# Substitutions in an antibody Fv directed at thioredoxin

The target was thioredoxin: MSEDITSVDDQSFNSEVISCKGFVLVDFWAEWCRPCKSLMPYIEQLARDKKGKVKVCKFNVDGETDVPSKYGIQSIPTLIIFQDGKEIARKVGIINDLSSWVNNKIS

The starting Fv, numbered sequentially along each chain, was: VH: QVELVQSGAEVKKPGESLKISCKGSGYDFSNLTIGWVRQAPGKGLEWMGIIKIFYDFIRYSPSFQGQVTISADKSISTAYLQWSSLKASDTAMYYCATNVGKHYGLFYWGQGTLVTVSS VL: DIALTQPASVSGSPGQSITISCTGTSSLMGDDGTISWYQQHPGKAPKLMIYDASNRPSGVSNRFSGSKSGNTASLTISGLQAEDEADYYCSSFIKSEAKTVFGGGTKLTVL

Predicted starting complex, target first:
């Protein structure tokens, strides 16, 4: 587990994601989601590669309904990029080249 | 504060299809995880599977995979358990049940639907 | 296959304490598994008595307590009463598999 990934929930989402200046990537996942677990090593690598440029968070959706409802998270994995607390991009489902997608959206 | 109301008892013959229902109220149905539990006469509880409504995520017990279909219709706050071809061994009480929030205990149970399959 | 083992029956006299055990593998009883206990009277749906190994839902008497040590969970009923006569099931919800396993059930008789 990367030290550079912040776990967030319904109570901490605003302070950790919305109030954060700059870019934040949020990975919506659950323990029962096998594609989510397959994606995690790539999320960890991204967090290391983009340290200081993109804050990487993960949100376990199991038992957390407020944030998922607000942002219309209906399937997982879902990745959302926020800039200065505003959603600027999202990707749902299988993600084939995470690094390229993130680089495209933050440039 | 969640209430689960199940469809009435069924008497069927082997080979017939059946779809039983579990209607939820008193909570946002889309945020529920609905589990199905079988209890054959005089026997214990058997977990059949769940549906996490919000995500349309379904997990079956290996013993019931391919034997039943779990589904839901959010527009009428109802979950379903369905057989395409009943067997006599499907005779049992069927419960729907749900957890609350972040806890995995089954806090609310339907009253049960008795299904009898006999020739 | 994966199983939770309970005694088939236990008995006690009014006012006594009894304990029902529930034993499983480390996958069922470890950090990935969450333990619950259910009471079922004849002809009735099960009722949750304990969740997350030791917590009581609102409305459940403090005579019911739960604990877990190693691969064994325990339900203890103190001050036994006639109404406690029922079947009791333990269960584990395995978070990573999103599945539940029930124990075989224990018939409690109050004599």
């Amino acid at each position: 587990m990367s030290e550079d990934i912040t776990s967030v929930d319904d109570q901490s989402f605003n302070s950790e994601v919305i109030s954060c200046k700059g870019f934040v990537l949020v990975d919506f996942w659950a323990e029962w989601c096998r594609p989510c677990k397959s994606l995690m090593p790539y999320i960890e690598q991204l967090a290391r590669d983009k340290k200081g440029k993109v804050k990487v968070c993960k949100f376990n959706v199991d038992g957390e309904t407020d944030v998922p409802s607000k942002y219309g998270i209906q399937s997982i994995p879902t990745l959302i990029i926020f800039q200065d607390g505003k959603e600027i991009a999202r990707k749902v489902g299988i993600i084939n080249d995470l690094s390229s997608w993130v680089n495209n959206k933050i440039s | 504060q969640v209430e689960l109301v199940q469809s009435g008892a069924e008497v069927k013959k082997p080979g017939e299809s059946l779809k039983i229902s579990c209607k939820g109220s008193g909570y946002d149905f889309s945020n529920l995880t609905i589990g199905w539990v079988r209890q054959a006469p005089g026997k214990g509880l058997e977990w059949m599977g769940i549906i996490k409504i919000f995500y349309d995520f379904i997990r079956y017990s290996p013993s019931f995979q391919g034997q039943v279909t779990i589904s839901a219709d959010k527009s009428i706050s109802t979950a379903y358990l369905q057989w395409s071809s009943l067997k006599a061994s499907d005779t049992a009480m069927y419960y729907c049940a749900t957890n609350v929030g972040k806890h995995y205990g089954l806090f609310y149970w339907g009253q049960g639907t008795l299904v009898t399959v006999s020739s | 296959d994966i199983a939770l083992t309970q005694p088939a029956s236990v008995s006690g006299s009014p006012g006594q304490s009894i304990t029902i055990s529930c034993t499983g593998t480390s996958s069922l009883m470890g950090d990935d598994g969450t333990i619950s206990w259910y009471q079922q009277h004849p002809g009735k749906a099960p009722k949750l008595m304990i969740y997350d190994a030791s917590n009581r839902p609102s409305g459940v008497s403090n005579r019911f307590s739960g604990s877990k040590s190693g691969n064994t969970a325990s339900l203890t009923i103190s001050g036994l009463q006639a109404e406690d006569e029922a079947d009791y099931y333990c269960s584990s919800f395995i978070k990573s598999e999103a599945k539940t396993v029930f124990g075989g059930g224990t018939k409690l008789t109050v004599l």

All structures and binding outcomes described here were computed rather than measured.

## Heavy-chain F to L at position 57

Heavy-chain F57, in CDR-H2, rested against target W32. With L in its place, the mutant was predicted to bind far less well than the starting sequence, which remained the working design. No reliable pose emerged, but leucine may have lacked the broad aromatic face that suits an indole ring.

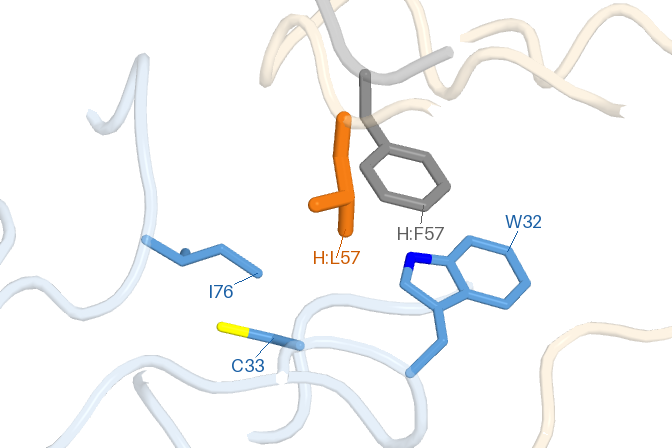
Heavy-chain F to L at position 57 is shown near target W32, with the old side chain gray, the new one orange and target residues blue. Only one of the repeated predictions is pictured each time, with dashes for its possible hydrogen bonds; the description keeps to bonds found in a majority of the models.

## Heavy-chain K to E at position 52 and light-chain S to I at position 96

Heavy-chain K52 lay against target W32 and formed a salt bridge with target D62, while light-chain S96 grazed target E31, W32 and K37. Predicted binding after these substitutions was sharply reduced. The complex could not be placed confidently. Repulsion between glutamate and target D62 was plausible, although neither substitution was tested alone.

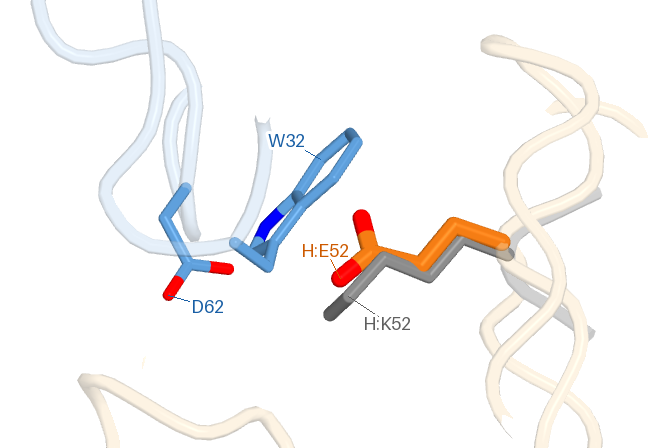
Heavy-chain K to E at position 52 appears with target W32 and D62.

## Heavy-chain K to R at position 102 and light-chain A to I at position 98

Heavy-chain K102, in CDR-H3, contacted target G63 and formed a salt bridge with target E64; light-chain A98 touched target W32. The mutant's expected affinity decreased greatly. Its pose was uncertain, but since arginine preserved the charge, bulk or shape at either site may have been responsible.

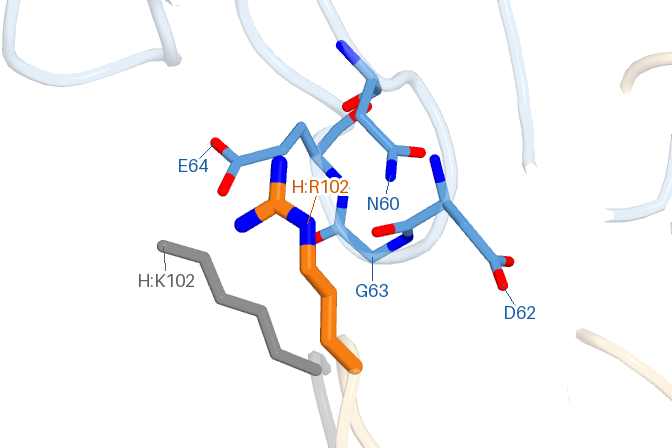
Heavy-chain K to R at position 102 is overlaid on the earlier pose near target G63 and E64.

## Heavy-chain F to L at position 54 and Y to R at position 55

In CDR-H2, heavy-chain F54 met target P68, S69 and I73, and heavy-chain Y55 met target W32, V61 and Q74. Modelling indicated severely impaired binding. No dependable structure resulted. Losing both rings, or introducing charge beside nonpolar residues, could have contributed.

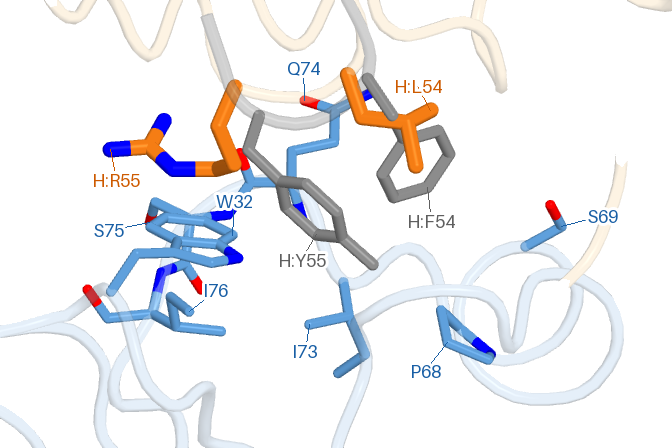
Heavy-chain F to L at position 54 and Y to R at position 55 are overlaid on the earlier pose near target W32 and I73.

## Heavy-chain Y to L at position 55 and G to V at position 101

Heavy-chain Y55 contacted target W32, V61 and Q74, whereas heavy-chain G101 only brushed target G63. According to the model, this pair probably left affinity about the same, and it was not retained. Leucine kept target W32 and Q74 but exchanged V61 for S75 and I76, while valine settled against target G63. Gains and losses may have cancelled.

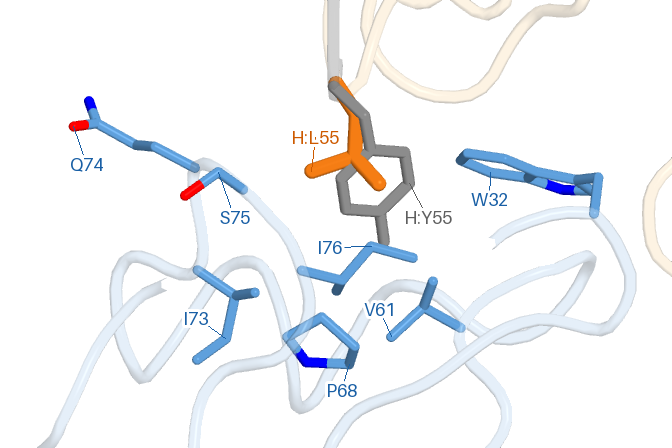
Heavy-chain Y to L at position 55 appears with target W32, V61 and Q74.

## Heavy-chain F to R at position 54

Heavy-chain F54 lay against target I73 and the helical residues P68 and S69. In predicted binding, the advantage went to the mutant by a wide margin, and it became the working design. Arginine still touched target P68 and S69. A flexible side chain with a polar tip may have suited this partly polar patch, but no new contact explained the gain.

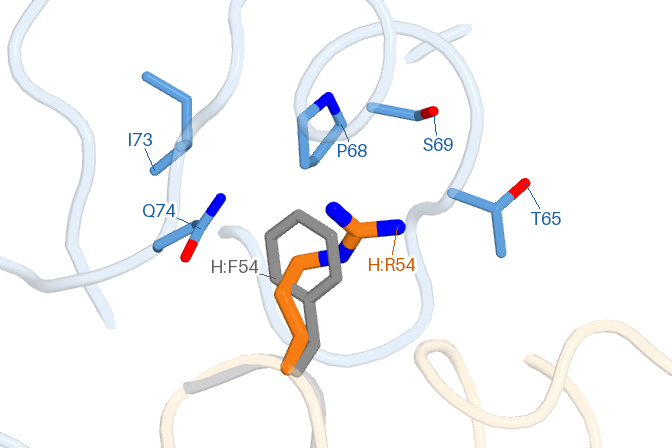
Heavy-chain F to R at position 54 appears with target P68, S69 and I73.

## Heavy-chain K to L at position 52 and Y to F at position 55

Heavy-chain K52 engaged target W32 and D62, and heavy-chain Y55 now touched target W32, V61, I73 and Q74. With both substituted, the working design was expected to remain the better binder. Phenylalanine preserved the tyrosine's contacts, leucine still met target W32, and heavy-chain R54 gained a hydrogen bond to target S69. The lost salt bridge to target D62 was the likeliest cost, though the missing hydroxyl could not be excluded.

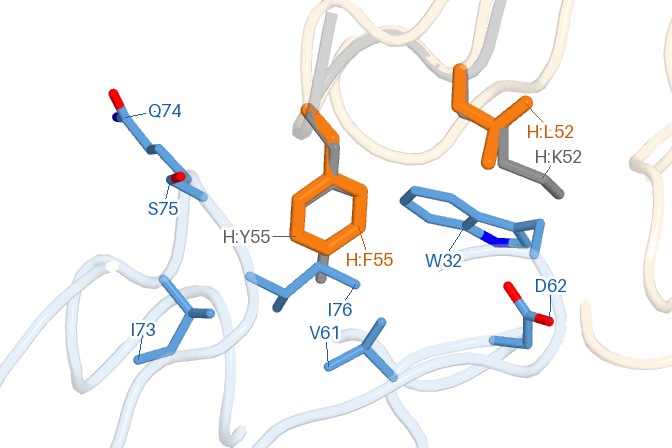
Heavy-chain K to L at position 52 and Y to F at position 55 appear with target W32 and D62.

## Heavy-chain N to D at position 31 and light-chain F to Y at position 93

Heavy-chain N31, in CDR-H1, rested on target T65; light-chain F93, in CDR-L3, had no persistent target contact. Computed binding after these substitutions was improved, and both entered the working design. Aspartate stayed on target T65, the new tyrosine lightly touched target D62, and heavy-chain Y104 regained close contact with D62. The added hydroxyl may have favored the surroundings of that carboxylate, but this mutant alone could not assign credit.

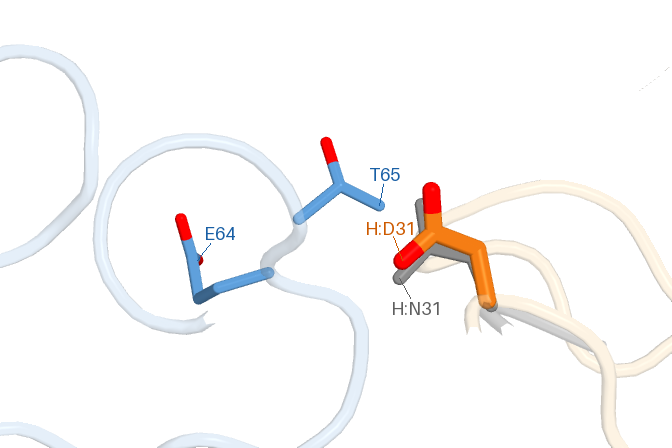
Heavy-chain N to D at position 31 appears with target E64 and T65.

## Heavy-chain K to H at position 52 and Y to L at position 55

Heavy-chain K52 paired with target D62, heavy-chain Y55 met target V61, I73 and Q74, and both touched target W32. The mutant's predicted affinity fell steeply. Histidine merely skimmed target W32 and V61, and leucine traded target V61 and I73 for S75 and I76. The hydrogen bond from heavy-chain Y104 moved to the backbone of target D62. New hydrogen bonds, from light-chain Y93 to target D62 and between the backbones of heavy-chain K102 and target G63, apparently could not replace the lost salt bridge and packing.

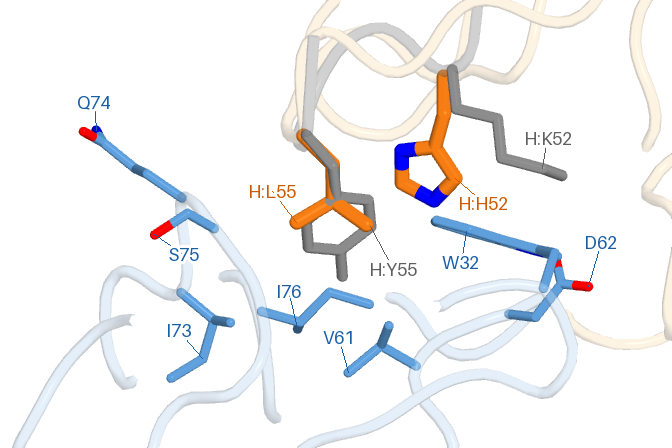
Heavy-chain K to H at position 52 and Y to L at position 55 appear with target W32, V61 and D62.

## Heavy-chain K to Y at position 102

Heavy-chain K102 lay along target G63 and E64, pairing with the latter's charge. The model reported greatly impaired binding. Tyrosine retained only target G63, although heavy-chain Y55 gained contact with target S75. A neutral ring was probably a poor replacement for the salt bridge.

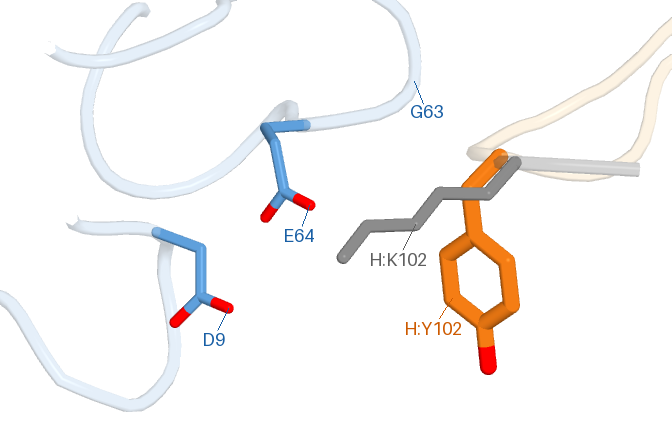
Heavy-chain K to Y at position 102 appears with target G63 and E64.

## Light-chain K to I at position 99

Light-chain K99, in CDR-L3, made no lasting contact with the target. By the model's estimate, isoleucine probably did not alter affinity, and it was not adopted. It too stayed clear of the target, which likely explained the tolerance.

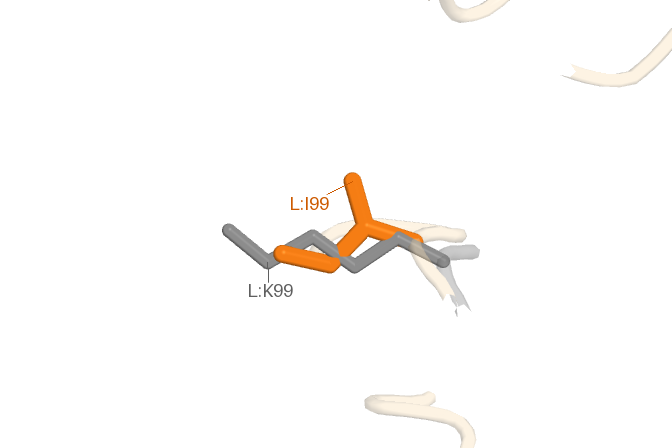
Light-chain K to I at position 99 appears with no target residue nearby.

## Heavy-chain R to W at position 54 and light-chain A to K at position 98

Heavy-chain R54 now contacted target S69 and I73, and light-chain A98 sat against target W32. The predicted advantage lay heavily with the working design. The mutant had no trustworthy pose; either larger side chain might have crowded the interface.

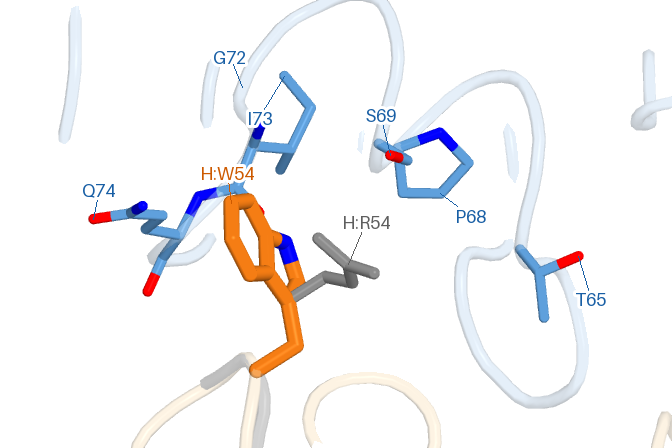
Heavy-chain R to W at position 54 is overlaid on the earlier pose near target S69 and I73.

## Heavy-chain D to N at position 28

Heavy-chain D28, in CDR-H1, had no stable partner on the target. With asparagine there, the mutant was expected roughly to match the working design, which was kept. Asparagine found no partner either, suggesting that this charge mattered little.

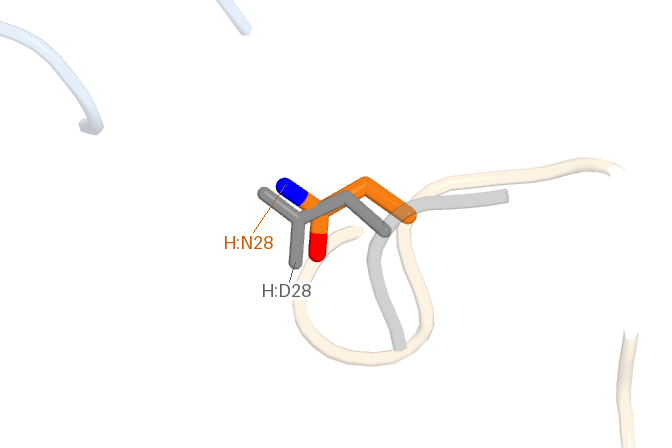
Heavy-chain D to N at position 28 appears with no target residue nearby.

## Heavy-chain K to N at position 102

Heavy-chain K102 touched target G63 and supplied the salt bridge to target E64. Modelled binding after the substitution was reduced. As with tyrosine, target G63 was retained, E64 was lost, and heavy-chain Y55 reached target S75. Losses with both a small and a large neutral residue implicated the missing charge.

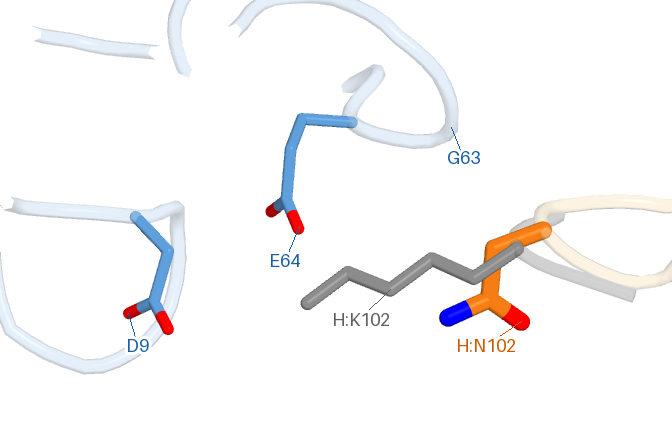
Heavy-chain K to N at position 102 appears with target G63 and E64.

## Light-chain K to N at position 95 and S to N at position 96

Light-chain K95 and S96 both brushed target E31 and W32, and the serine also reached target K37. The mutant's computed affinity was essentially maintained, and the working design stood. These glancing contacts persisted, with another from light-chain N95 to target D62, but all were probably too peripheral to matter much.

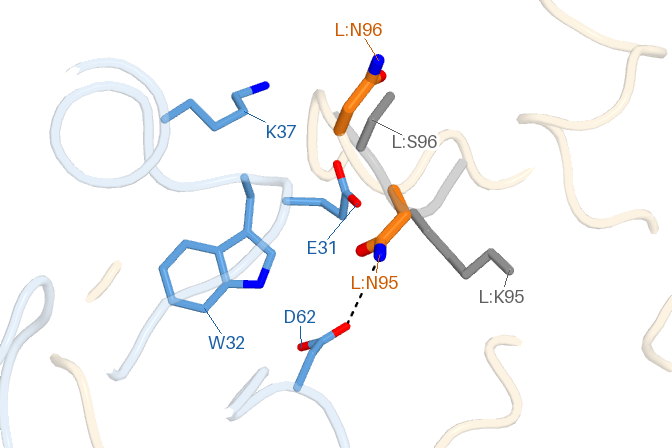
Light-chain K to N at position 95 and S to N at position 96 appear with target E31, W32 and K37.

## Heavy-chain Y to L at position 55

Heavy-chain Y55 lay among target W32, V61, I73 and Q74. According to the model, leucine alone probably lowered affinity. It exchanged target V61 and I73 for S75 and I76, and heavy-chain Y104 lost its packing against target D62. A ring seemed to fill this site better. The earlier tie involving leucine may have reflected compensation by heavy-chain V101 or the different background sequence.

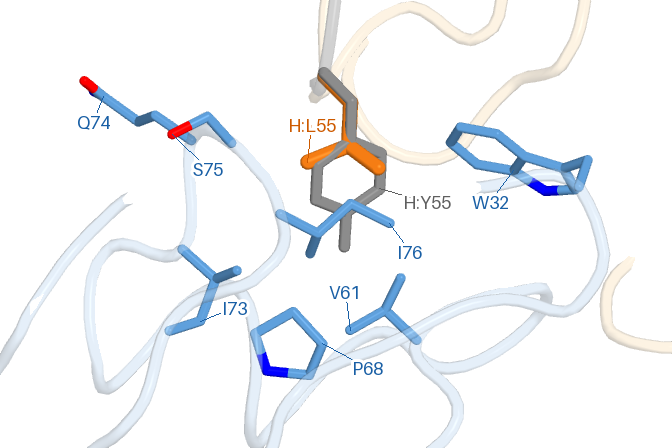
Heavy-chain Y to L at position 55 appears with target W32, V61 and I73.

## Heavy-chain D to N at position 31

Heavy-chain D31 rested on target T65, and this substitution restored the starting residue. The predicted comparison was a tie, so aspartate stayed. Asparagine made the same contact, which suggested that light-chain Y93 had supplied most of the earlier paired gain.

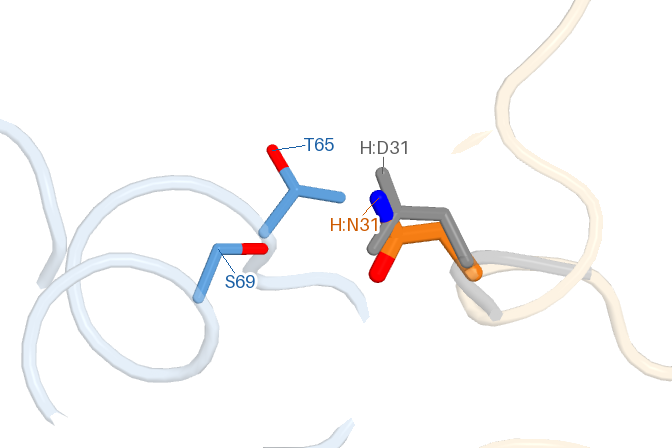
Heavy-chain D to N at position 31 appears with target T65 and S69.

## The final design and the target's preferences

The best design carried heavy-chain N to D at position 31, heavy-chain F to R at position 54 and light-chain F to Y at position 93. Its interface was modelled confidently, and it was predicted to bind far better than the start.

Its sequence was: VH: QVELVQSGAEVKKPGESLKISCKGSGYDFSDLTIGWVRQAPGKGLEWMGIIKIRYDFIRYSPSFQGQVTISADKSISTAYLQWSSLKASDTAMYYCATNVGKHYGLFYWGQGTLVTVSS VL: DIALTQPASVSGSPGQSITISCTGTSSLMGDDGTISWYQQHPGKAPKLMIYDASNRPSGVSNRFSGSKSGNTASLTISGLQAEDEADYYCSSYIKSEAKTVFGGGTKLTVL

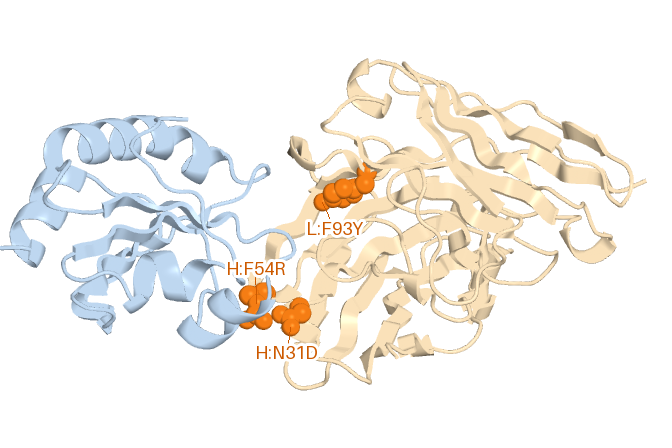
The final complex is shown with thioredoxin pale blue, the Fv pale orange and the substituted side chains as orange spheres.

The predictions favored aromatic residues at heavy-chain positions 55 and 57 around target W32, and lysines at heavy-chain positions 52 and 102 opposite target D62 and E64, respectively. They preferred arginine to phenylalanine at heavy-chain position 54, beside target S69. Near target D62, they retained the hydrogen-bonding heavy-chain Y104 and appeared to favor light-chain Y93.

They disfavored leucine in place of the rings around target W32, and neutral residues at heavy-chain position 102. Less certainly, because only paired substitutions tested them, they also argued against replacing heavy-chain K52, placing tryptophan at heavy-chain position 54 or enlarging light-chain A98.